The binder covers a mostly helical face of a mycobacterial Clp R domain-containing protein. Hydrophobic side chains from the target's N-terminus and nearby helices form a patch there, bordered by arginines and lysines and by a loop that carries a tyrosine.

Target sequence: MPVFETFDMAARAVVTQAHQEARNHGSDHIGTEHLLLGVLSDSSVAATLRSFAVTFDEKIRSRVEDSIGPAGEPQPGYLPFSRRAKLALKRTRMMSESGGLGSVRSTHVLAALMSDGQSAAAQTVLSLGVEPAVLRERALENSAGRQP

Starting binder, a 93-residue helical minibinder: NAIKELLDKLKELIENKDVTLESVQEALSSVDLTGVLSKNDSEFYKLAAVFAFDEILENGGYGDGNIKDDDEYQEFAKKVYDAFSSTFSQALQ

Co-folded model of the target and the binder:
Amino acid sequence: MPVFETFDMAARAVVTQAHQEARNHGSDHIGTEHLLLGVLSDSSVAATLRSFAVTFDEKIRSRVEDSIGPAGEPQPGYLPFSRRAKLALKRTRMMSESGGLGSVRSTHVLAALMSDGQSAAAQTVLSLGVEPAVLRERALENSAGRQP
Amino acid sequence: NAIKELLDKLKELIENKDVTLESVQEALSSVDLTGVLSKNDSEFYKLAAVFAFDEILENGGYGDGNIKDDDEYQEFAKKVYDAFSSTFSQALQ
């Protein structure tokens, strides 16, 4: 089964935004750091991140850009997914199914990124003083649609 | 439902390990996506194709069997991405 078949519209937007983030930063791949930047624009993820700190999304972007450089002129063309990014995206289906959902949501993408402690995405969150496992569980709670 | 038809054809190529530039171009030419493809769908499906081809290479599943190194893979992947991009751009006009 194609990994993206069950992505809802918000999760699809996360993936396309991650691609744009990789192009904006002149990268030769779409990595977990770009998927992390991609989820920042999603309203459900924004709510999840704000439960830890009002400026957490800004801190995440700043820390990622410290590592990969600031945004510049977008680079056109083909960008492959990194191995860790592919593994994270594959993980999302299992997470949605474990929560009893028929589709992958944007917060499942966030949770999947936090499930690989060695990924750039998880290390960014850890460097800001938040345990990836704690963020993962918060994101999964919000994926269930029981937020309010 | 032309998007579903295209996805079914691509899935069949993958399952039969018959993914070549020619077979992908043939699948793309076999459907009319005019009026059924949004801009967001276009970008998403191009990325889905890239992901699928990385998976095919990992499993040794594409049809010509002659891709011998990373440079040949990157050139193949670029041509496939360009074929999707060209077809989807025409459909969005």

The binder meets this surface mainly with its third helix. Binder F51 sits among target V3, F4, F81, K86, L89 and K90, while binder F44 and A48 also rest against target F4, and binder L47 lies along target V15, T16 and H19. Binder V50, with A77 and Y81 from helix 4, touches the target's loop tyrosine, Y78. Salt bridges join binder D41 to target R12 and binder E55 to target K90. All structures and binding effects described here come from computation, and only experiments could confirm them. Each design is built on the current lead, which at first is the starting binder.

The first design, V50->G/E55->L, has lower predicted affinity than the start. Both positions are in helix 3. Glycine gives up most of the contact that V50 makes with target Y78. Leucine at 55 exchanges the salt bridge to target K90 for nonpolar contact with that lysine and target V3, and binder L47 loses touch with target T16. Glycine may be costly because it both removes packing surface and tends to destabilize a helix, but the effects of the two replacements cannot be separated.

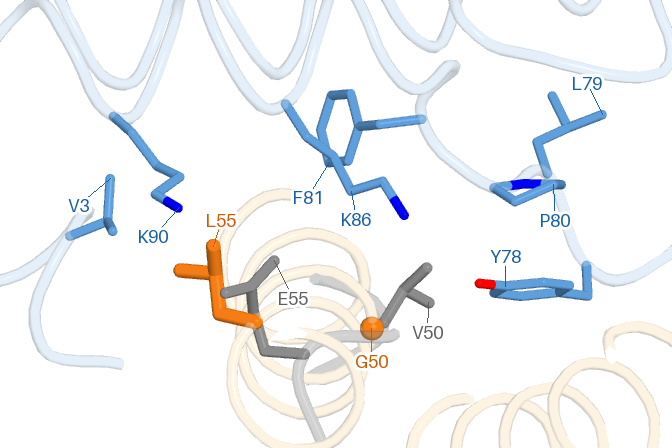
E55->L and V50->G beside target V3, Y78, P80, K86 and K90, with old side chains in gray, new ones in orange and target residues in blue. Here and below, any dashes link polar atoms that lie close in one sampled model; the discussion ignores those that don't recur across predictions.

With A49->V/Q90->K, predicted affinity is higher. A49, in helix 3, has no stable contact with the target, whereas the larger valine reaches target M1. Binder A52 also settles against M1, and binder Y81 against target G77. Binder position 90, in helix 4, makes no lasting contact as either residue. Better hydrophobic cover for the target's N-terminal methionine is a plausible explanation, although the valine is not tested alone. This design becomes the current lead.

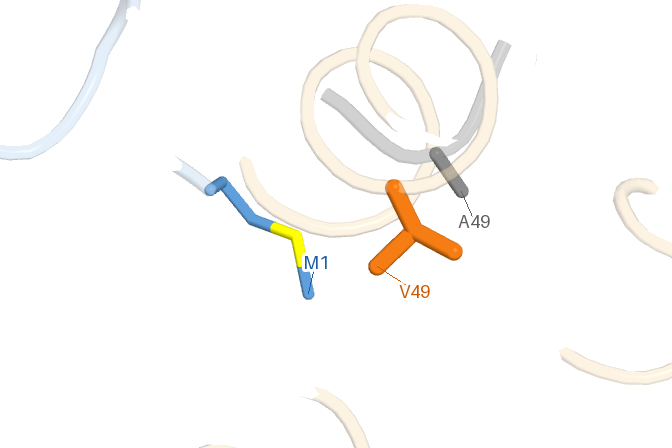
A49->V shown with target M1.

L10->Q/N40->L/Q74->V gives much lower predicted affinity. In the current lead, L10 in helix 1 rests on target M1, N40 in helix 3 grazes target T16, and Q74 in helix 4 grazes target Y78 and P80. The variant cannot be placed reliably on the target, so its new contacts are unknown. A polar glutamine in place of L10 could disturb the packing around M1 or the binder's own fold, but any of the three replacements may contribute. None is kept.

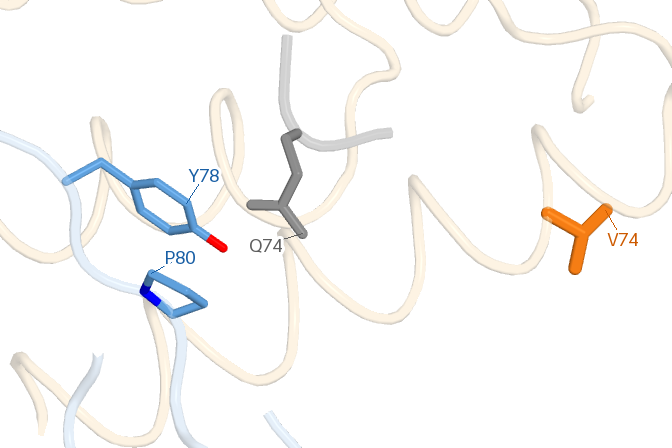
Q74->V near target Y78 and P80, with the variant overlaid on the earlier design's pose.

The single replacement F51->V lowers predicted affinity. From helix 3, the phenylalanine ring spans target V3, F4, F81, K86, L89 and K90. Valine still touches F4 and F81 but falls short of the rest. Since both side chains are hydrophobic, the likely lesson is about size: this pocket seems to need a residue long and broad enough to fill it. F51 stays.

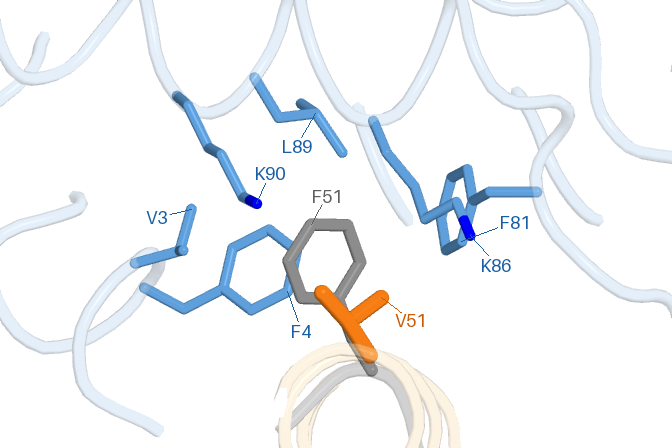
F51->V among target V3, F4, F81, K86, L89 and K90.

For E43->P/Y45->F/A77->T, predicted affinity is far lower than the current lead's. In helix 3, proline keeps only a trace of E43's contact with target T16, and phenylalanine, lacking the tyrosine hydroxyl, loses the hydrogen bond to target R12. In helix 4, threonine does not hold the contact that A77 has with target Y78. The binder shifts, gaining some contacts, such as its K46 with target Y78, while its F44 leaves target T16 and its A52 leaves target M1. Proline may distort the main binding helix, though the loss cannot be assigned to one replacement. The design is dropped.

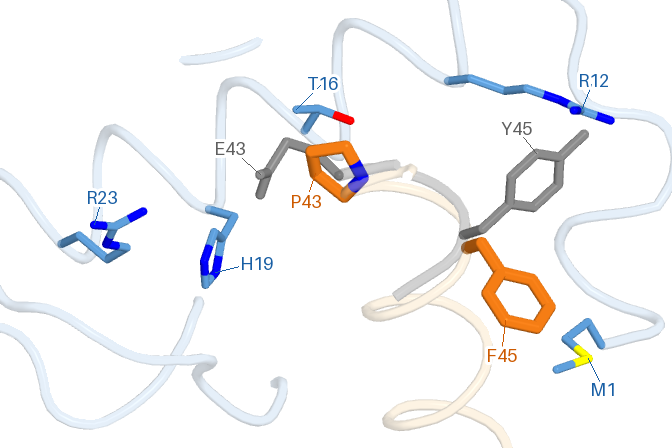
E43->P and Y45->F with target M1, R12, T16, H19 and R23.

D70->E/K79->E leaves predicted affinity about the same. Neither helix 4 position has a consistent contact with the target before or after, which probably explains why a longer acid and a charge reversal are tolerated. A hydrogen bond appears between binder Y81 and target R23 without an evident benefit, and the current lead stands.

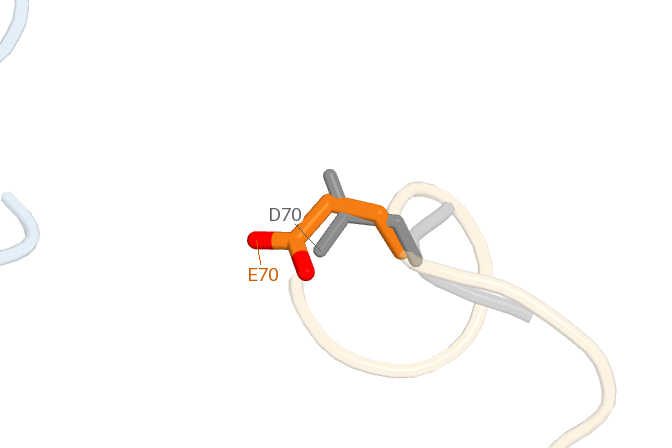
D70->E, with no target residue near enough to draw.

Predicted affinity is higher with Q25->K/N40->T/A77->L. Position 25, in helix 2, makes no regular contact either way, and threonine at 40 loses the asparagine's faint touch on target T16. At 77, both alanine and leucine lie against target Y78. Leucine offers an aromatic ring more nonpolar surface, which could account for the gain, but the contacts do not settle which replacement matters. All three are carried forward in the new current lead.

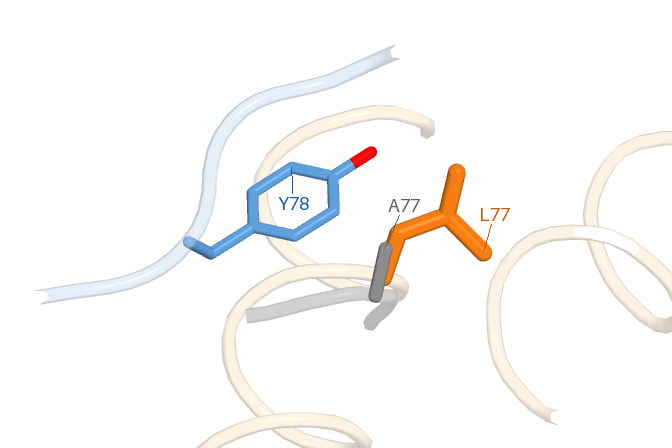
A77->L shown with target Y78.

L7->F, in binder helix 1, makes no appreciable difference to predicted affinity. The leucine lies against target M1, whereas the phenylalanine only brushes it, and binder V49 loses its M1 contact too. The rigid ring apparently fits no better beside the methionine, and some loosening there seems tolerable. The current lead keeps L7.

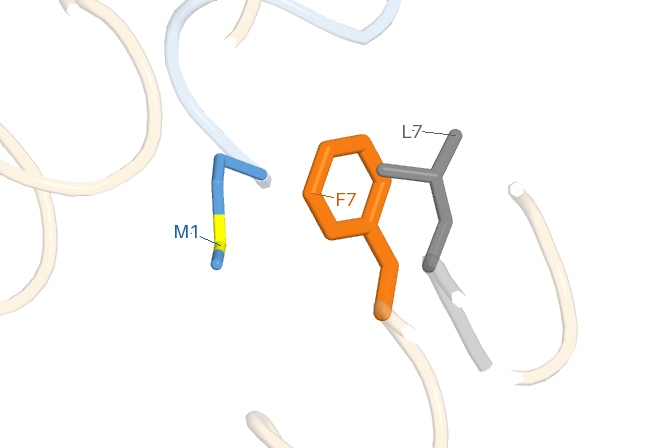
Binder L7->F shown with target M1.

With A52->G/E55->I, both in helix 3, predicted affinity is essentially unchanged. Glycine retains little of the alanine's contact with target M1. Isoleucine cannot form the salt bridge to target K90 but lies against target K86 and K90, whose long aliphatic stems can accept a nonpolar neighbor. The binder shifts: its L28 meets target Y78, its T40 meets target A13 and its D41 pairs with target R12, while the salt bridge from its K11 to target E5 is among the losses. These changes may cancel, and the E55 salt bridge appears dispensable in this setting. Neither replacement is adopted.

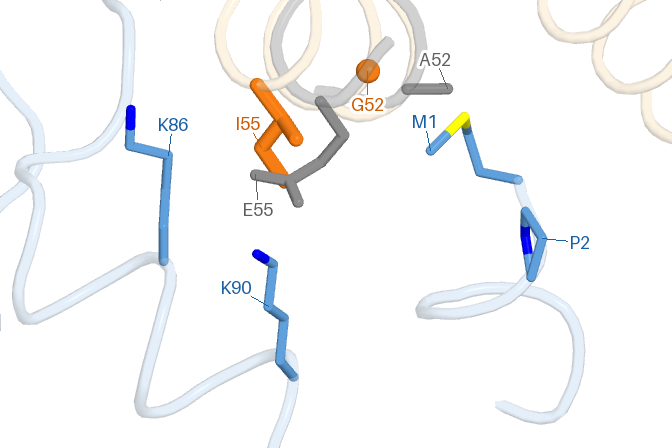
E55->I and A52->G with target M1, P2, K86 and K90.

V49->A/L77->A/K78->Q brings predicted affinity much lower. Back to alanine, position 49 hardly reaches target M1, and position 77 still touches target Y78 but with a smaller side chain. Glutamine at binder position 78, in helix 4, keeps the lysine's contact with that tyrosine and adds a hydrogen bond to its backbone. Elsewhere, binder E55 gains a salt bridge to target K86 and binder K11 loses its bridge to target E5. Two earlier enlargements are undone at once, so the result is consistent with hydrophobic bulk mattering at 49, 77 or both, without isolating either. The current lead is retained.

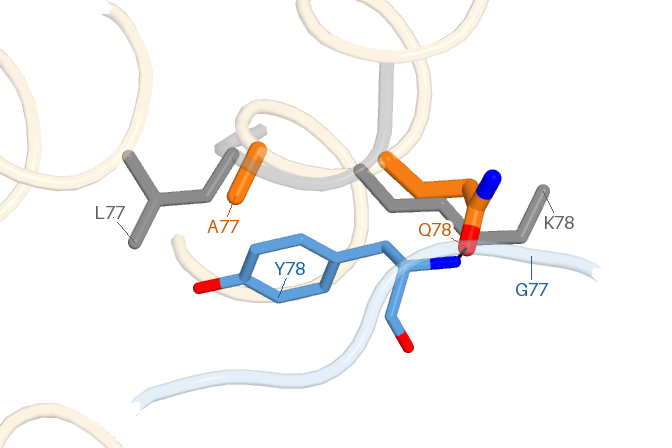
Binder K78->Q and L77->A with target G77 and Y78.

The design L7->F/E58->S is about level with the current lead in predicted affinity. As before, phenylalanine makes only glancing contact with target M1. Serine at 58, in helix 3, removes a salt bridge to target K86, and the bridge from binder K11 to target E5 also goes. These ion pairs seem to add little, as is common where water competes for the charges. The replacements are not kept.

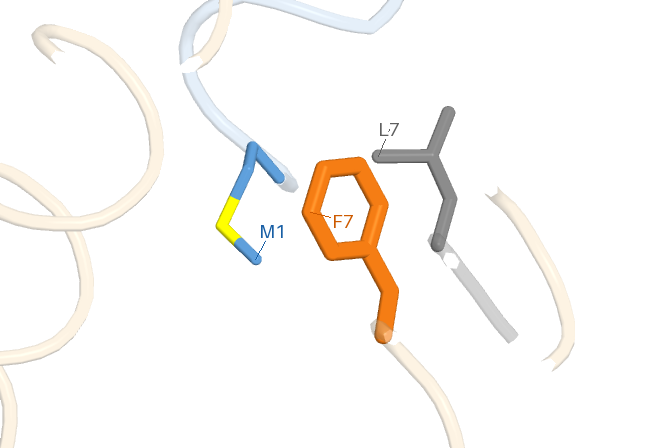
Binder L7->F beside target M1.

Y45->R/E58->S has lower predicted affinity. Y45 touches target R12 only lightly in the current lead, and arginine puts a second positive charge close to it. Serine again gives up the bridge to target K86. Other contacts rearrange: binder D41 pairs with R12, binder F44 trades target T16 for V15, and binder L47 leaves V15. Because E58->S is tolerated in the previous design, repulsion between the arginines is the likelier cause, though Y45->R is not tried alone. The design is set aside.

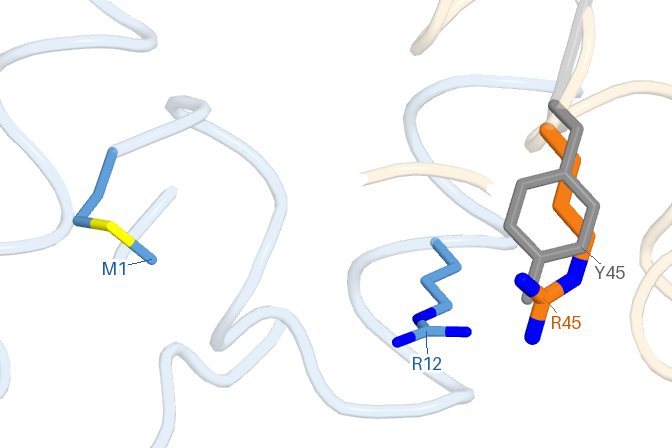
Y45->R with target M1 and R12.

With F44->D/V50->K, predicted affinity is far lower. In the current lead, these helix 3 residues both make packing contacts, F44 with target F4, R12 and T16, and V50 with target Y78. No dependable bound arrangement emerges for the variant. Burying charges where nonpolar side chains sat would carry a heavy cost in lost hydration, a reasonable explanation that could apply to either replacement or both. F44 and V50 remain.

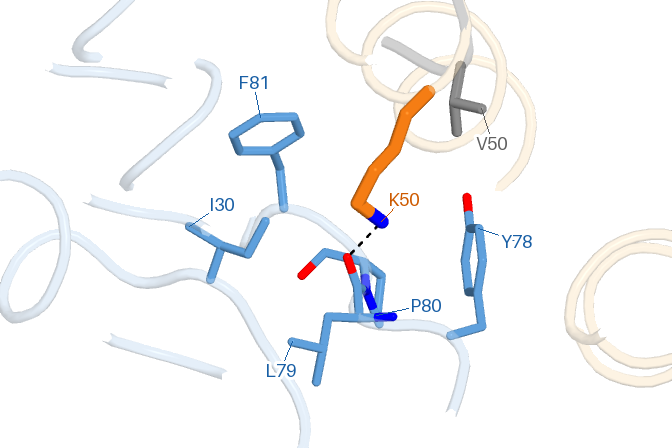
V50->K near target I30, Y78, L79, P80 and F81, with the variant overlaid on the earlier design's pose.

K78->M on its own leaves predicted affinity roughly where it is. Methionine lies against target Y78 just as the binder's lysine does, which suggests that the contact relies on the side chain's hydrocarbon portion and does not need the positive charge. The lysine is kept.

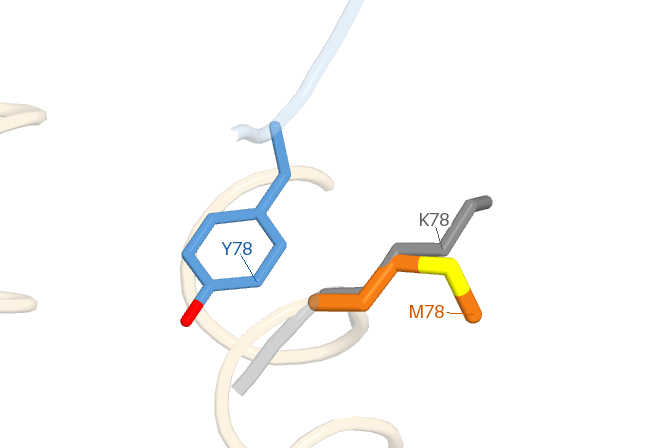
Binder K78->M shown with target Y78.

Reversing that charge with K78->E also yields similar predicted affinity. Glutamate, too, rests against target Y78, and the current lead does not change. With positive, neutral and negative residues all accepted here, the large loss for V49->A/L77->A/K78->Q more probably comes from one or both alanines than from the glutamine.

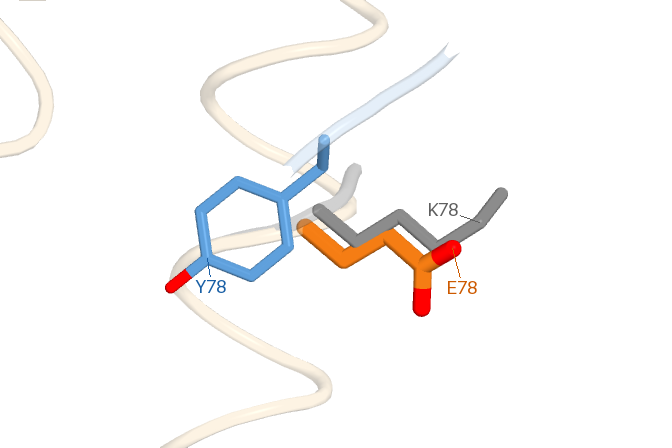
Binder K78->E shown with target Y78.

F84->M, in helix 4, gives higher predicted affinity. The phenylalanine has no persistent target contact, and the methionine only skims target M1, so direct contact hardly explains the gain. The binder shifts, however. Its K25 now hydrogen-bonds to the backbone of target Y78, its L28 lies against that tyrosine and its T40 meets target A13. In exchange, binder K11, F44 and L47 lose contact with target E5, T16 and V15, respectively. A flexible methionine may let the binder's helices repack and sit more favorably on the target. The replacement is kept.

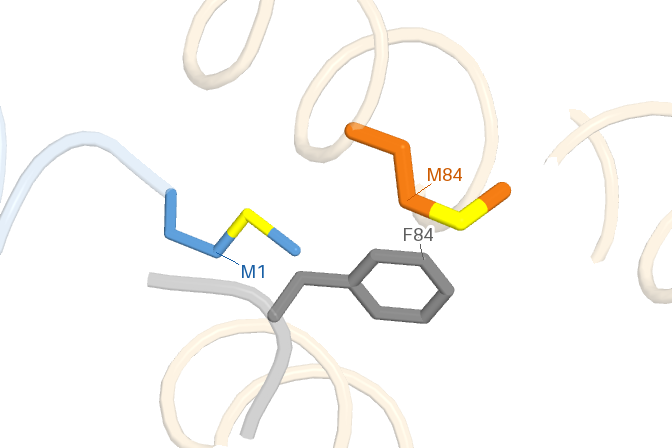
F84->M near target M1, with the old binder overlaid on the new pose.

This last design is the best overall. It carries Q25->K/N40->T/A49->V/A77->L/F84->M/Q90->K, its predicted affinity is much higher than that of the start, and its interface is modelled with confidence.

Final binder sequence: NAIKELLDKLKELIENKDVTLESVKEALSSVDLTGVLSKTDSEFYKLAVVFAFDEILENGGYGDGNIKDDDEYQEFLKKVYDAMSSTFSKALQ

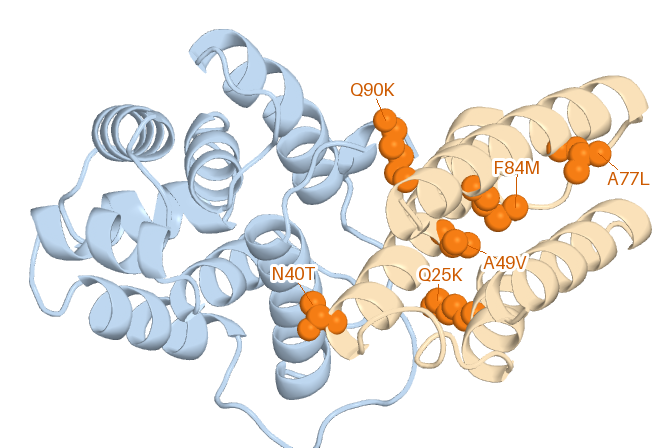
The whole final complex, with the target in pale blue, the binder in pale orange and the side chains that differ from the start as orange spheres.

Against this target, the predictions favor a binder whose third helix presents a continuous hydrophobic face. The clearest preference is for a large side chain such as phenylalanine at binder position 51, filling the pocket around target F4, F81 and L89. In the final model, binder F44 covers target F4, F7, R12 and V15, supported by binder A48 on target F4, L47 on target H19 and V50 on target P80. Around that face, the favored designs carry valine at 49 and leucine at 77, introduced beside target M1 and Y78, although neither is tested alone or remains a firm contact in the final pose. Methionine is favored over phenylalanine at 84, in a pose that brings binder K25 and L28 onto target Y78.

At the rim, the final model pairs binder D41, D54, E55 and E58 with the target's arginines and lysines, and binder K90 with target E5. The predictions tolerate designs that lose the bridge at 55 or 58, along with changes of charge at binder positions 78 and 79. They disfavor shrinking F51, and they disfavor designs that place a positive charge beside target R12, put charges at 44 and 50, make L10 polar, or introduce proline at 43 or glycine at 50, though each of these comes with other replacements.